The binder covers a patch of the target made mostly of loops, where exposed aromatic rings lie beside a run of acidic side chains. The target is a YopX protein domain-containing protein from Maenadvirus, possibly just one domain of it, and the binder is a helical minibinder of 72 residues.

Target: MNFTEMTKKLFAGELVRRVDWKVDYHLELGQGGAVVDEDDFPYTFNKYDYEADWELYQPAVDDNEAGTLLSYITLDGDKKFCRVVSNDDSNCYIIVDVTDWSVYSQHVEKKDLDTFLGAYNLKREKKTEDK

Starting binder: SLRMRDLADMSESERRTIEQGTRELIKENNGDVTMEQVRDLADKLLPEMGFAVTRSNRRQFKERAMQVIRQQ

Predicted structure:
């Protein structure tokens, strides 16, 4: 959508972004009706914004995957485990190997978790109260 | 991996690093700095300085950087 169409969406309370922005970048209405970015920081439109292509930003809809235990099978047939960790101030998960707390993946958008799991053959384990 | 710090606890030296990085960005762009460029600078400098790339730290970085930009 163009800038004029975008501003109608934004001031209606929708989340918007430029098509060419990095994954997390978006604008919304903040308190008092100010335009703010993804970090609740005031945003002022620049000259490039008026000619840009804009789209609706769709945040991840599954906010409850934090703490989910994942498993995969190694080439030797061993079952290994990772855990989904929330990055507190973003729409992303971090995937951490349970054994040594090494980072398996740093930036998995919440909306893309199912696609990521399928691509890396990671399985959700049954939930338990101890894990 | 190492624990990442909160930007609220930055030293005077670390603050000057953010300010100098911002001044370099202004110079490279002849004063025409966009918020996208400030966002990218934050994503680069915060981990190099040992700070977590969190929403709170990015916001504080932007606040400091914008103070420098307004003074130019």
């Amino acid at each position: 959508m163009n800038f004029t169409e975008m501003t109608k969406k934004l001031f209606a309370g929708e989340l918007v972004r430029r098509v060419d922005w990095k994954v997390d970048y978006h604008l919304e209405l903040g308190q008092g009706g100010a335009v703010v970015d993804e970090d609740d920081f005031p945003y002022t439109f620049n000259k490039y914004d008026y000619e840009a292509d804009w789209e609706l930003y769709q945040p991840a809809v599954d906010d409850n995957e934090a703490g989910t235990l994942l498993s995969y099978i190694t080439l030797d047939g061993d079952k290994k485990f990772c855990r989904v960790v929330s990055n507190d101030d973003s729409n992303c998960y971090i995937i951490v190997d349970v054994t040594d707390w090494s980072v398996y993946s740093q930036h998995v958008e919440k909306k893309d978790l199912d696609t990521f799991l399928g691509a890396y053959n990671l399985k959700r384990e049954k939930k338990t109260e101890d894990k | 991996s190492l624990r990442m710090r909160d930007l609220a606890d930055m030293s005077e030296s670390e603050r000057r690093t953010i300010e100098q990085g911002t001044r370099e960005l202004i110079k490279e762009n002849n004063g025409d700095v966009t918020m996208e460029q400030v966002r990218d600078l934050a994503d680069k400098l915060l981990p190099e300085m040992g700070f977590a790339v969190t929403r709170s730290n990015r916001r504080q970085f932007k606040e400091r950087a914008m103070q420098v930009i307004r003074q130019q």

At the outset, the binder's second helix lies against the target's W21, Y25, F41 and Y43. Its third helix also reaches target F41 and presents arginines and a lysine to the target's acidic D37, E38 and D39. A binder loop meets the target's K47 and Y48.

Every structure and every change in binding here is predicted, and none is measured. We compare each mutant with the reference, the best design up to that point, beginning with the starting binder.

## Mutant 1

S56H, K62Y and E63M together rank far worse than the reference, with no reliable binding pose predicted. In the reference, binder K62 forms salt bridges with target D37, E38 and D39, and both it and E63 rest against target F41. S56 has no steady contact. Tyrosine cannot offer a positive charge to those acids, so K62Y is the likeliest cause, though it is not tested alone.

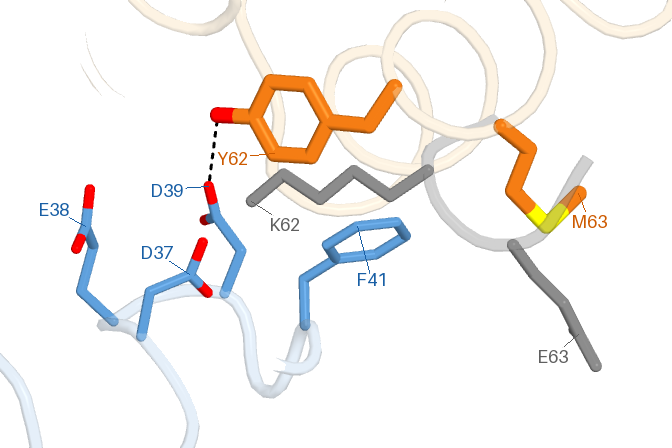
K62Y and E63M beside target D37, E38, D39 and F41, with old side chains in gray, new ones in orange and target residues in blue. These views use one predicted model apiece and draw its polar contacts as dashes; the text follows the consensus of the predictions, so the two can differ.

## Mutant 2

With T34F and R39Y, the design ranks much lower, and its placement becomes uncertain. Binder T34 normally touches target Y48, while binder R39 lies on target Y25 and pairs with target E38. Two large rings may be hard to fit here, and a salt bridge is forfeited as well.

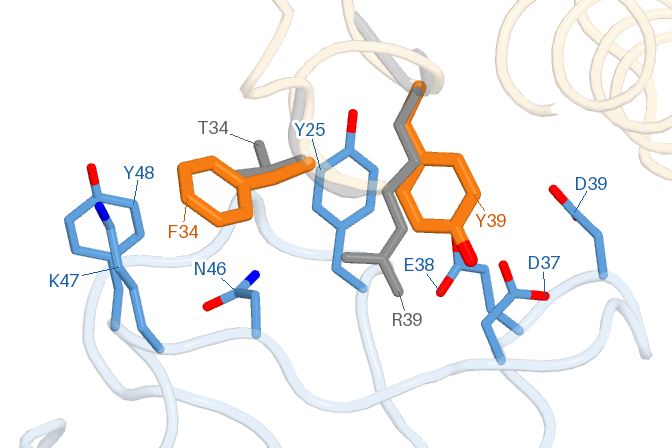
R39Y and T34F, laid onto the reference pose, near target Y25, E38, D39 and Y48.

## Mutant 3

The pair D40R and R58N is far inferior by the score and yields no dependable pose. Both mutations remove a charge match: binder D40 pairs with target K22 and hydrogen-bonds to target Y25, and binder R58 pairs with target D39. Arginine at 40 might repel the lysine, while asparagine at 58 is short and neutral. Either could be responsible.

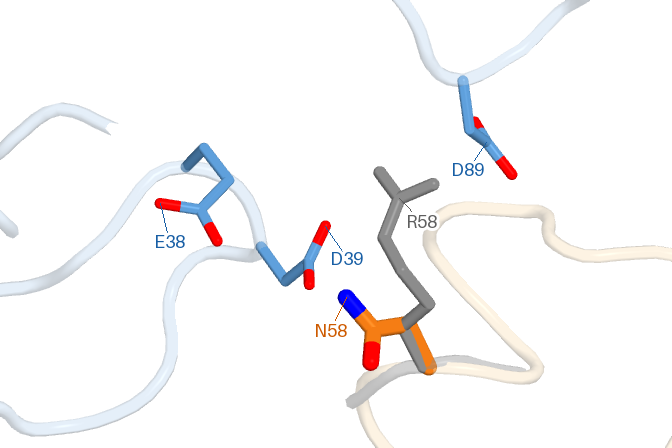
R58N, laid onto the reference pose, near target E38, D39 and D89.

## Mutant 4

R58Y, R59E and E63I rank far lower, and the model cannot dock the binder with confidence. In the reference, both arginines lie against target D39, and binder R59 and E63 touch target F41. Removing two positive charges and adding a negative one beside an acidic loop probably trades attraction for repulsion.

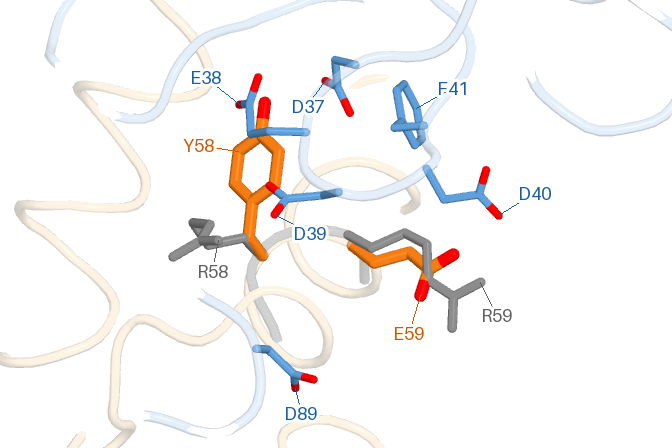
R59E and R58Y, laid onto the reference pose, beside target D37, E38, D39, D40 and F41.

## Mutant 5

D32Q with E36N ranks about level with the reference, so neither is kept. Binder position 32 loses its salt bridge to target K47 and its hydrogen bond to target Y48. Where binder E36 rested on target W21, the shorter asparagine only grazes W21 and Y25. The pose shifts and binder R58 finds a salt bridge with target D24, which may offset the losses.

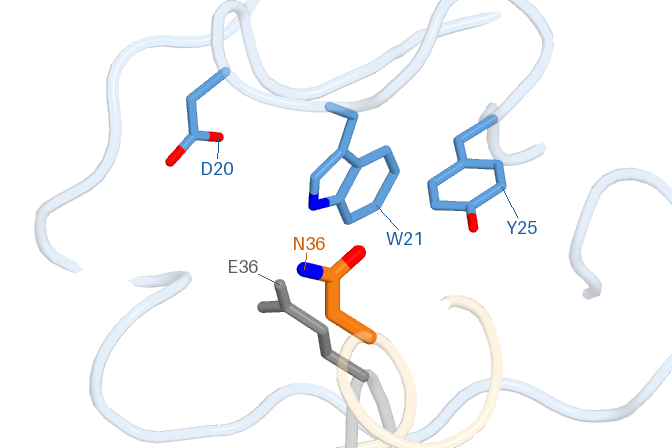
E36N near target D20, W21 and Y25.

## Mutant 6

R39H and R55K rank better, and this mutant becomes the reference. Binder H39 gives up arginine's salt bridge to target E38, but it lies against target Y25 and E38 and hydrogen-bonds to target D39. A compact ring with polar nitrogens plausibly suits this border between aromatic and acidic residues. Binder K55 still touches target D39, without the old hydrogen bond to the backbone of E38.

The pose also moves. Binder E36 gains contact with target Y25, binder D40 exchanges its salt bridge to target K22 for contact with V23, and binder R59 leaves target F41 and hydrogen-bonds to the backbone of D39. Binder K62 lets go of target E38. The credit belongs to the two mutations jointly.

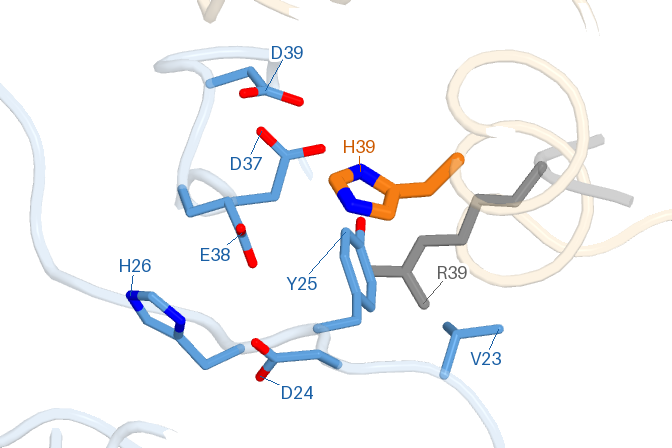
R39H among target V23, D24, Y25, E38 and D39.

## Mutant 7

Adding H39Q and E48Q makes the design rank worse, and both are dropped. Binder position 48 has no steady contact either way, which points toward position 39. Glutamine still touches target Y25 and hydrogen-bonds to target E38, but the packing against E38 and the bond to target D39 are gone. Histidine seems the better fit, even though the shifted pose brings binder M35 onto target Y25.

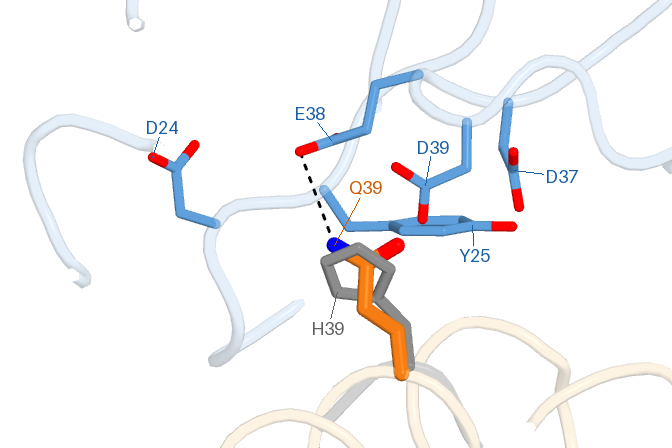
H39Q near target Y25, E38 and D39, with the old binder laid onto the new pose.

## Mutant 8

E36R and H39R leave the ranking essentially unchanged, and the reference stands. Binder R36 keeps contact with target W21 and Y25, loses V23, and forms salt bridges with target D37 and E38. Binder R39 pairs with target D24 and E38 but lacks histidine's bond to D39. As the pose shifts, binder D40 and K62 regain their starting salt bridges. Extra charge pairs need not improve predicted binding, perhaps because exposed charges are already well satisfied by water.

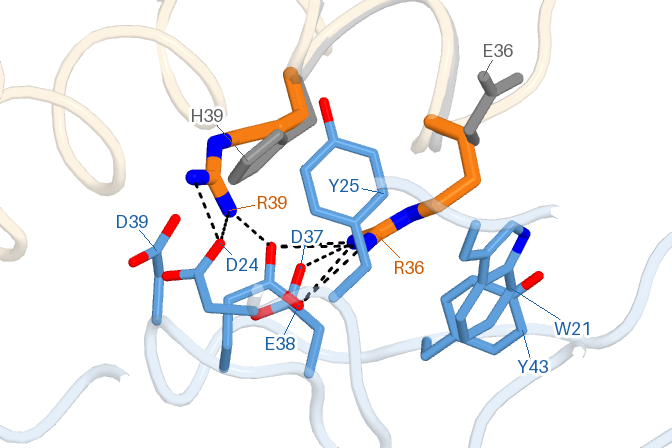
E36R and H39R near target W21, D24, Y25, D37 and E38, with the old binder laid onto the new pose.

## Mutant 9

The combination of D43K, R64I and M66Q is superior by the score and takes over as the reference. Binder D43 has no steady partner by this stage, whereas lysine there reaches target E109 in a salt bridge. Binder position 64 stays out of contact, Q66 rests on target F41 as methionine did, and binder L2 newly touches target V103. Reversing a charge near an acidic surface is a plausible source of the gain, but D43K is not isolated.

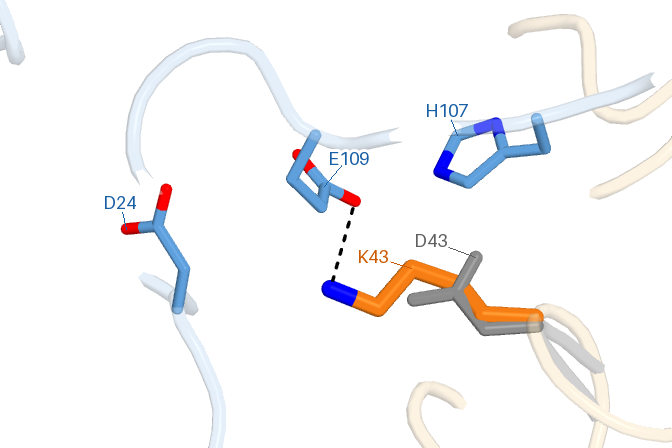
D43K near target D24, H107 and E109, with the old binder laid onto the new pose.

## Mutant 10

T22V plus T34G ranks higher, giving us a new reference. Binder position 22 has no steady target contact before or after, and glycine at 34 removes only a faint contact with target N46. The pose shifts, with binder M35 gaining target Y25 and binder L2 leaving target V103. Glycine may let the loop settle differently, but the contacts do not really explain the gain.

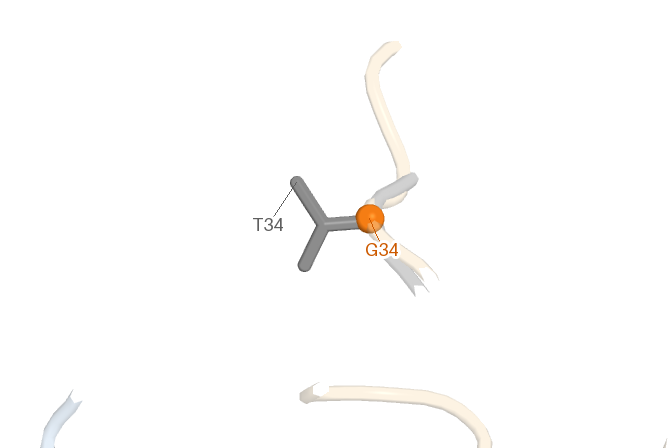
T34G, with the old binder laid onto the new pose and no target residue close enough to be drawn.

## Mutant 11

L2I, E36H and Q66M rank neither higher nor lower, and are not retained. Like the glutamate it replaces, binder H36 hydrogen-bonds to target W21 and lies against W21, V23 and Y25. Methionine at 66 preserves the contact with target F41, and binder position 2 merely stops brushing target Y104. Much the same contacts give much the same result.

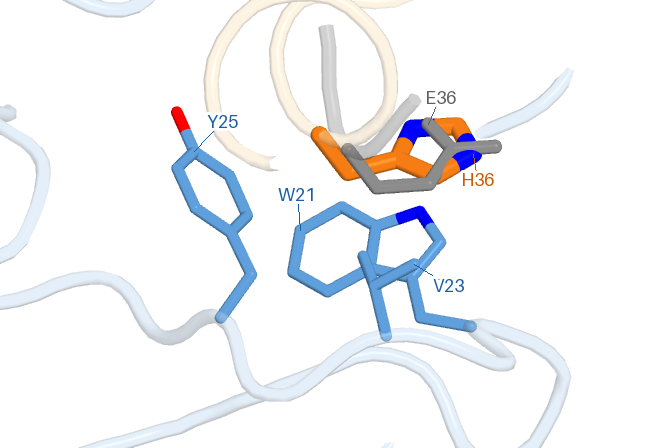
E36H beside target W21, V23 and Y25.

## Mutant 12

With L2Y and R58W, the design is greatly inferior by the score, and no trustworthy pose emerges. Binder L2 only skims target Y104, whereas binder R58 lies against target D39 and forms a salt bridge with it. A bulky, neutral tryptophan cannot replace that pairing, making R58W the stronger suspect.

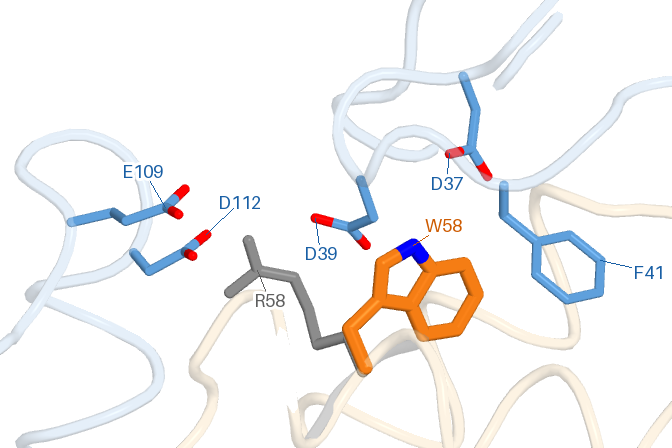
R58W, laid onto the reference pose, near target D37, D39, F41, E109 and D112.

## Mutant 13

S1I and R3A make no real difference to the ranking, so we keep the reference. Binder position 1 has no steady contact in either form, and alanine at 3 loses only a glancing touch on target Q106. This end of the binder appears to contribute little.

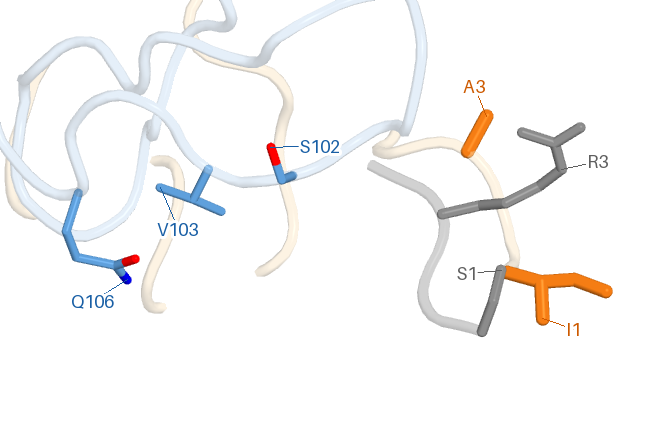
R3A and S1I near target S102, V103 and Q106.

## Mutant 14

The mutant carrying K55E, R59L and K62M ranks much worse, with no convincing placement on the target. In the reference, binder K55 touches target D39, binder R59 bonds to the D39 backbone and touches target D40, and binder K62 pairs with target D37 and D39 while resting on F41. Leucine and methionine can supply packing but not these polar interactions, and the new glutamate probably adds repulsion.

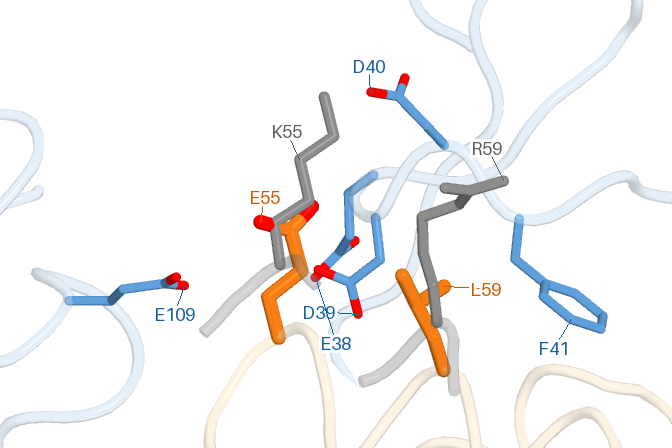
K55E and R59L beside target E38, D39, D40, F41 and E109.

## Mutant 15

L2M and R59D rank far below the reference and leave the pose unresolved. Binder L2 is marginal to the interface, and methionine is a mild substitute. Aspartate at 59, however, cannot donate arginine's hydrogen bond to the backbone of target D39, and it would put a negative charge beside target D39 and D40. That is the more probable cause.

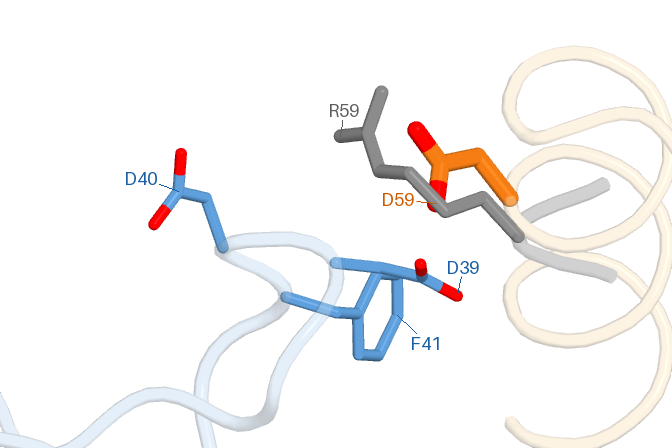
R59D beside target D39, D40 and F41.

## Mutant 16

K55Q with R58K ranks on a par with the reference, which stays. Binder Q55 still touches target D39 and adds a hydrogen bond to the backbone of target E38. Binder K58 keeps the salt bridge to target D39 and adds one to D112, while binder M4 meets target S105. This suggests that lysine can stand in for arginine at 58, and that 55 can do without a charge.

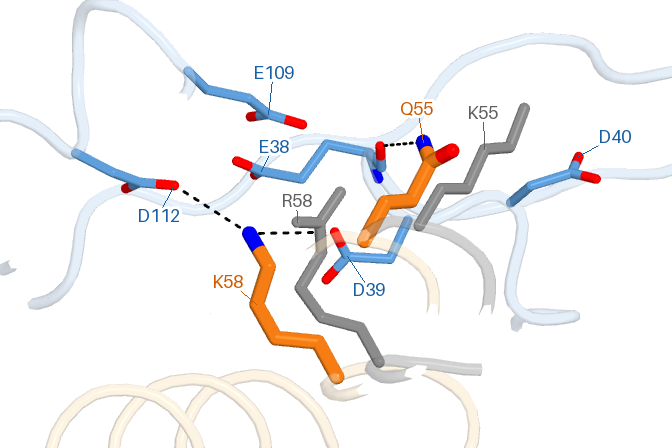
R58K and K55Q near target E38, D39, D40, E109 and D112.

## Mutant 17

D32I, M35I and R59I rank far lower and are not carried forward. Binder I32 loses aspartate's hydrogen bond and packing with target Y48, while I35 touches the same target rings as methionine: Y25, F41 and Y43. Binder I59 lies against target D39 and F41, but loses the backbone hydrogen bond and the contact with target D40. Binder K55 picks up a salt bridge to that aspartate, evidently without making up the difference. Since position 32 lost its contacts in mutant 5 with no net penalty, R59I is the leading suspect.

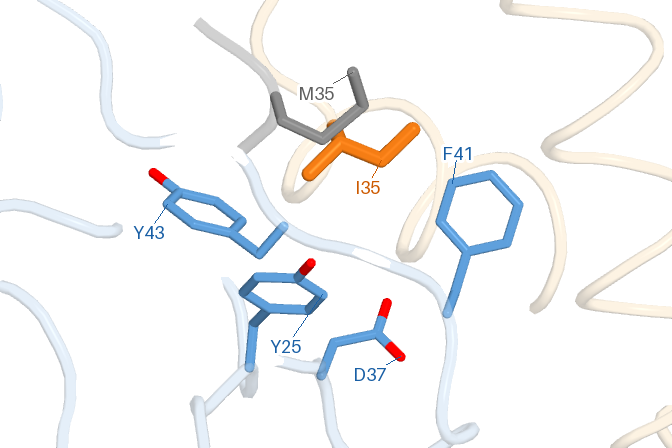
M35I among target Y25, D37, F41 and Y43.

## The resulting design

The best design overall is mutant 10, which carries T22V, T34G, R39H, D43K, R55K, R64I and M66Q. It ranks far better than the starting binder, and its interface is predicted with confidence.

Final binder: SLRMRDLADMSESERRTIEQGVRELIKENNGDVGMEQVHDLAKKLLPEMGFAVTKSNRRQFKEIAQQVIRQQ

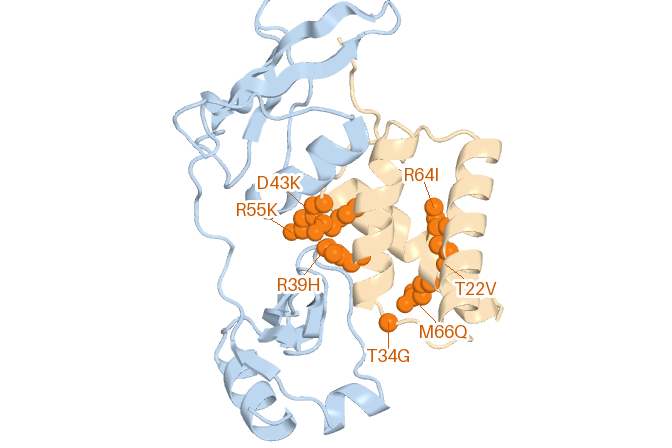
The whole final complex, with the target in pale blue, the binder in pale orange and side chains that differ from the start as orange spheres.

## What this target wants

The predictions favor positive side chains on the binder's third helix, facing the target's acidic stretch from D37 to D40. That means arginine or lysine at binder position 58, arginine at 59 to bond with the target backbone, and lysine at 62. Every mutant that removes one of these charges ranks far worse, although each also carries other mutations. Position 55 accepts lysine or glutamine.

On the target's aromatic side, the favored design places binder M35 against Y25, F41 and Y43. Binder position 36 covers target W21, V23 and Y25, where glutamate and histidine both serve. At binder position 39, histidine is favored over glutamine, and arginine holds level when paired with E36R. Around the edge, binder D32 meets target Y48, binder D40 touches target V23, and either glutamine or methionine at 66 rests on target F41. Binder G34 and K43 arrive with improvements, but neither has a steady contact in the final model.

The predictions argue against acidic or neutral replacements at binder positions 58, 59 and 62, and against placing large aromatic rings at 34 and 39 together. They also give little reason to add salt bridges for their own sake, or to rework the binder's N-terminus.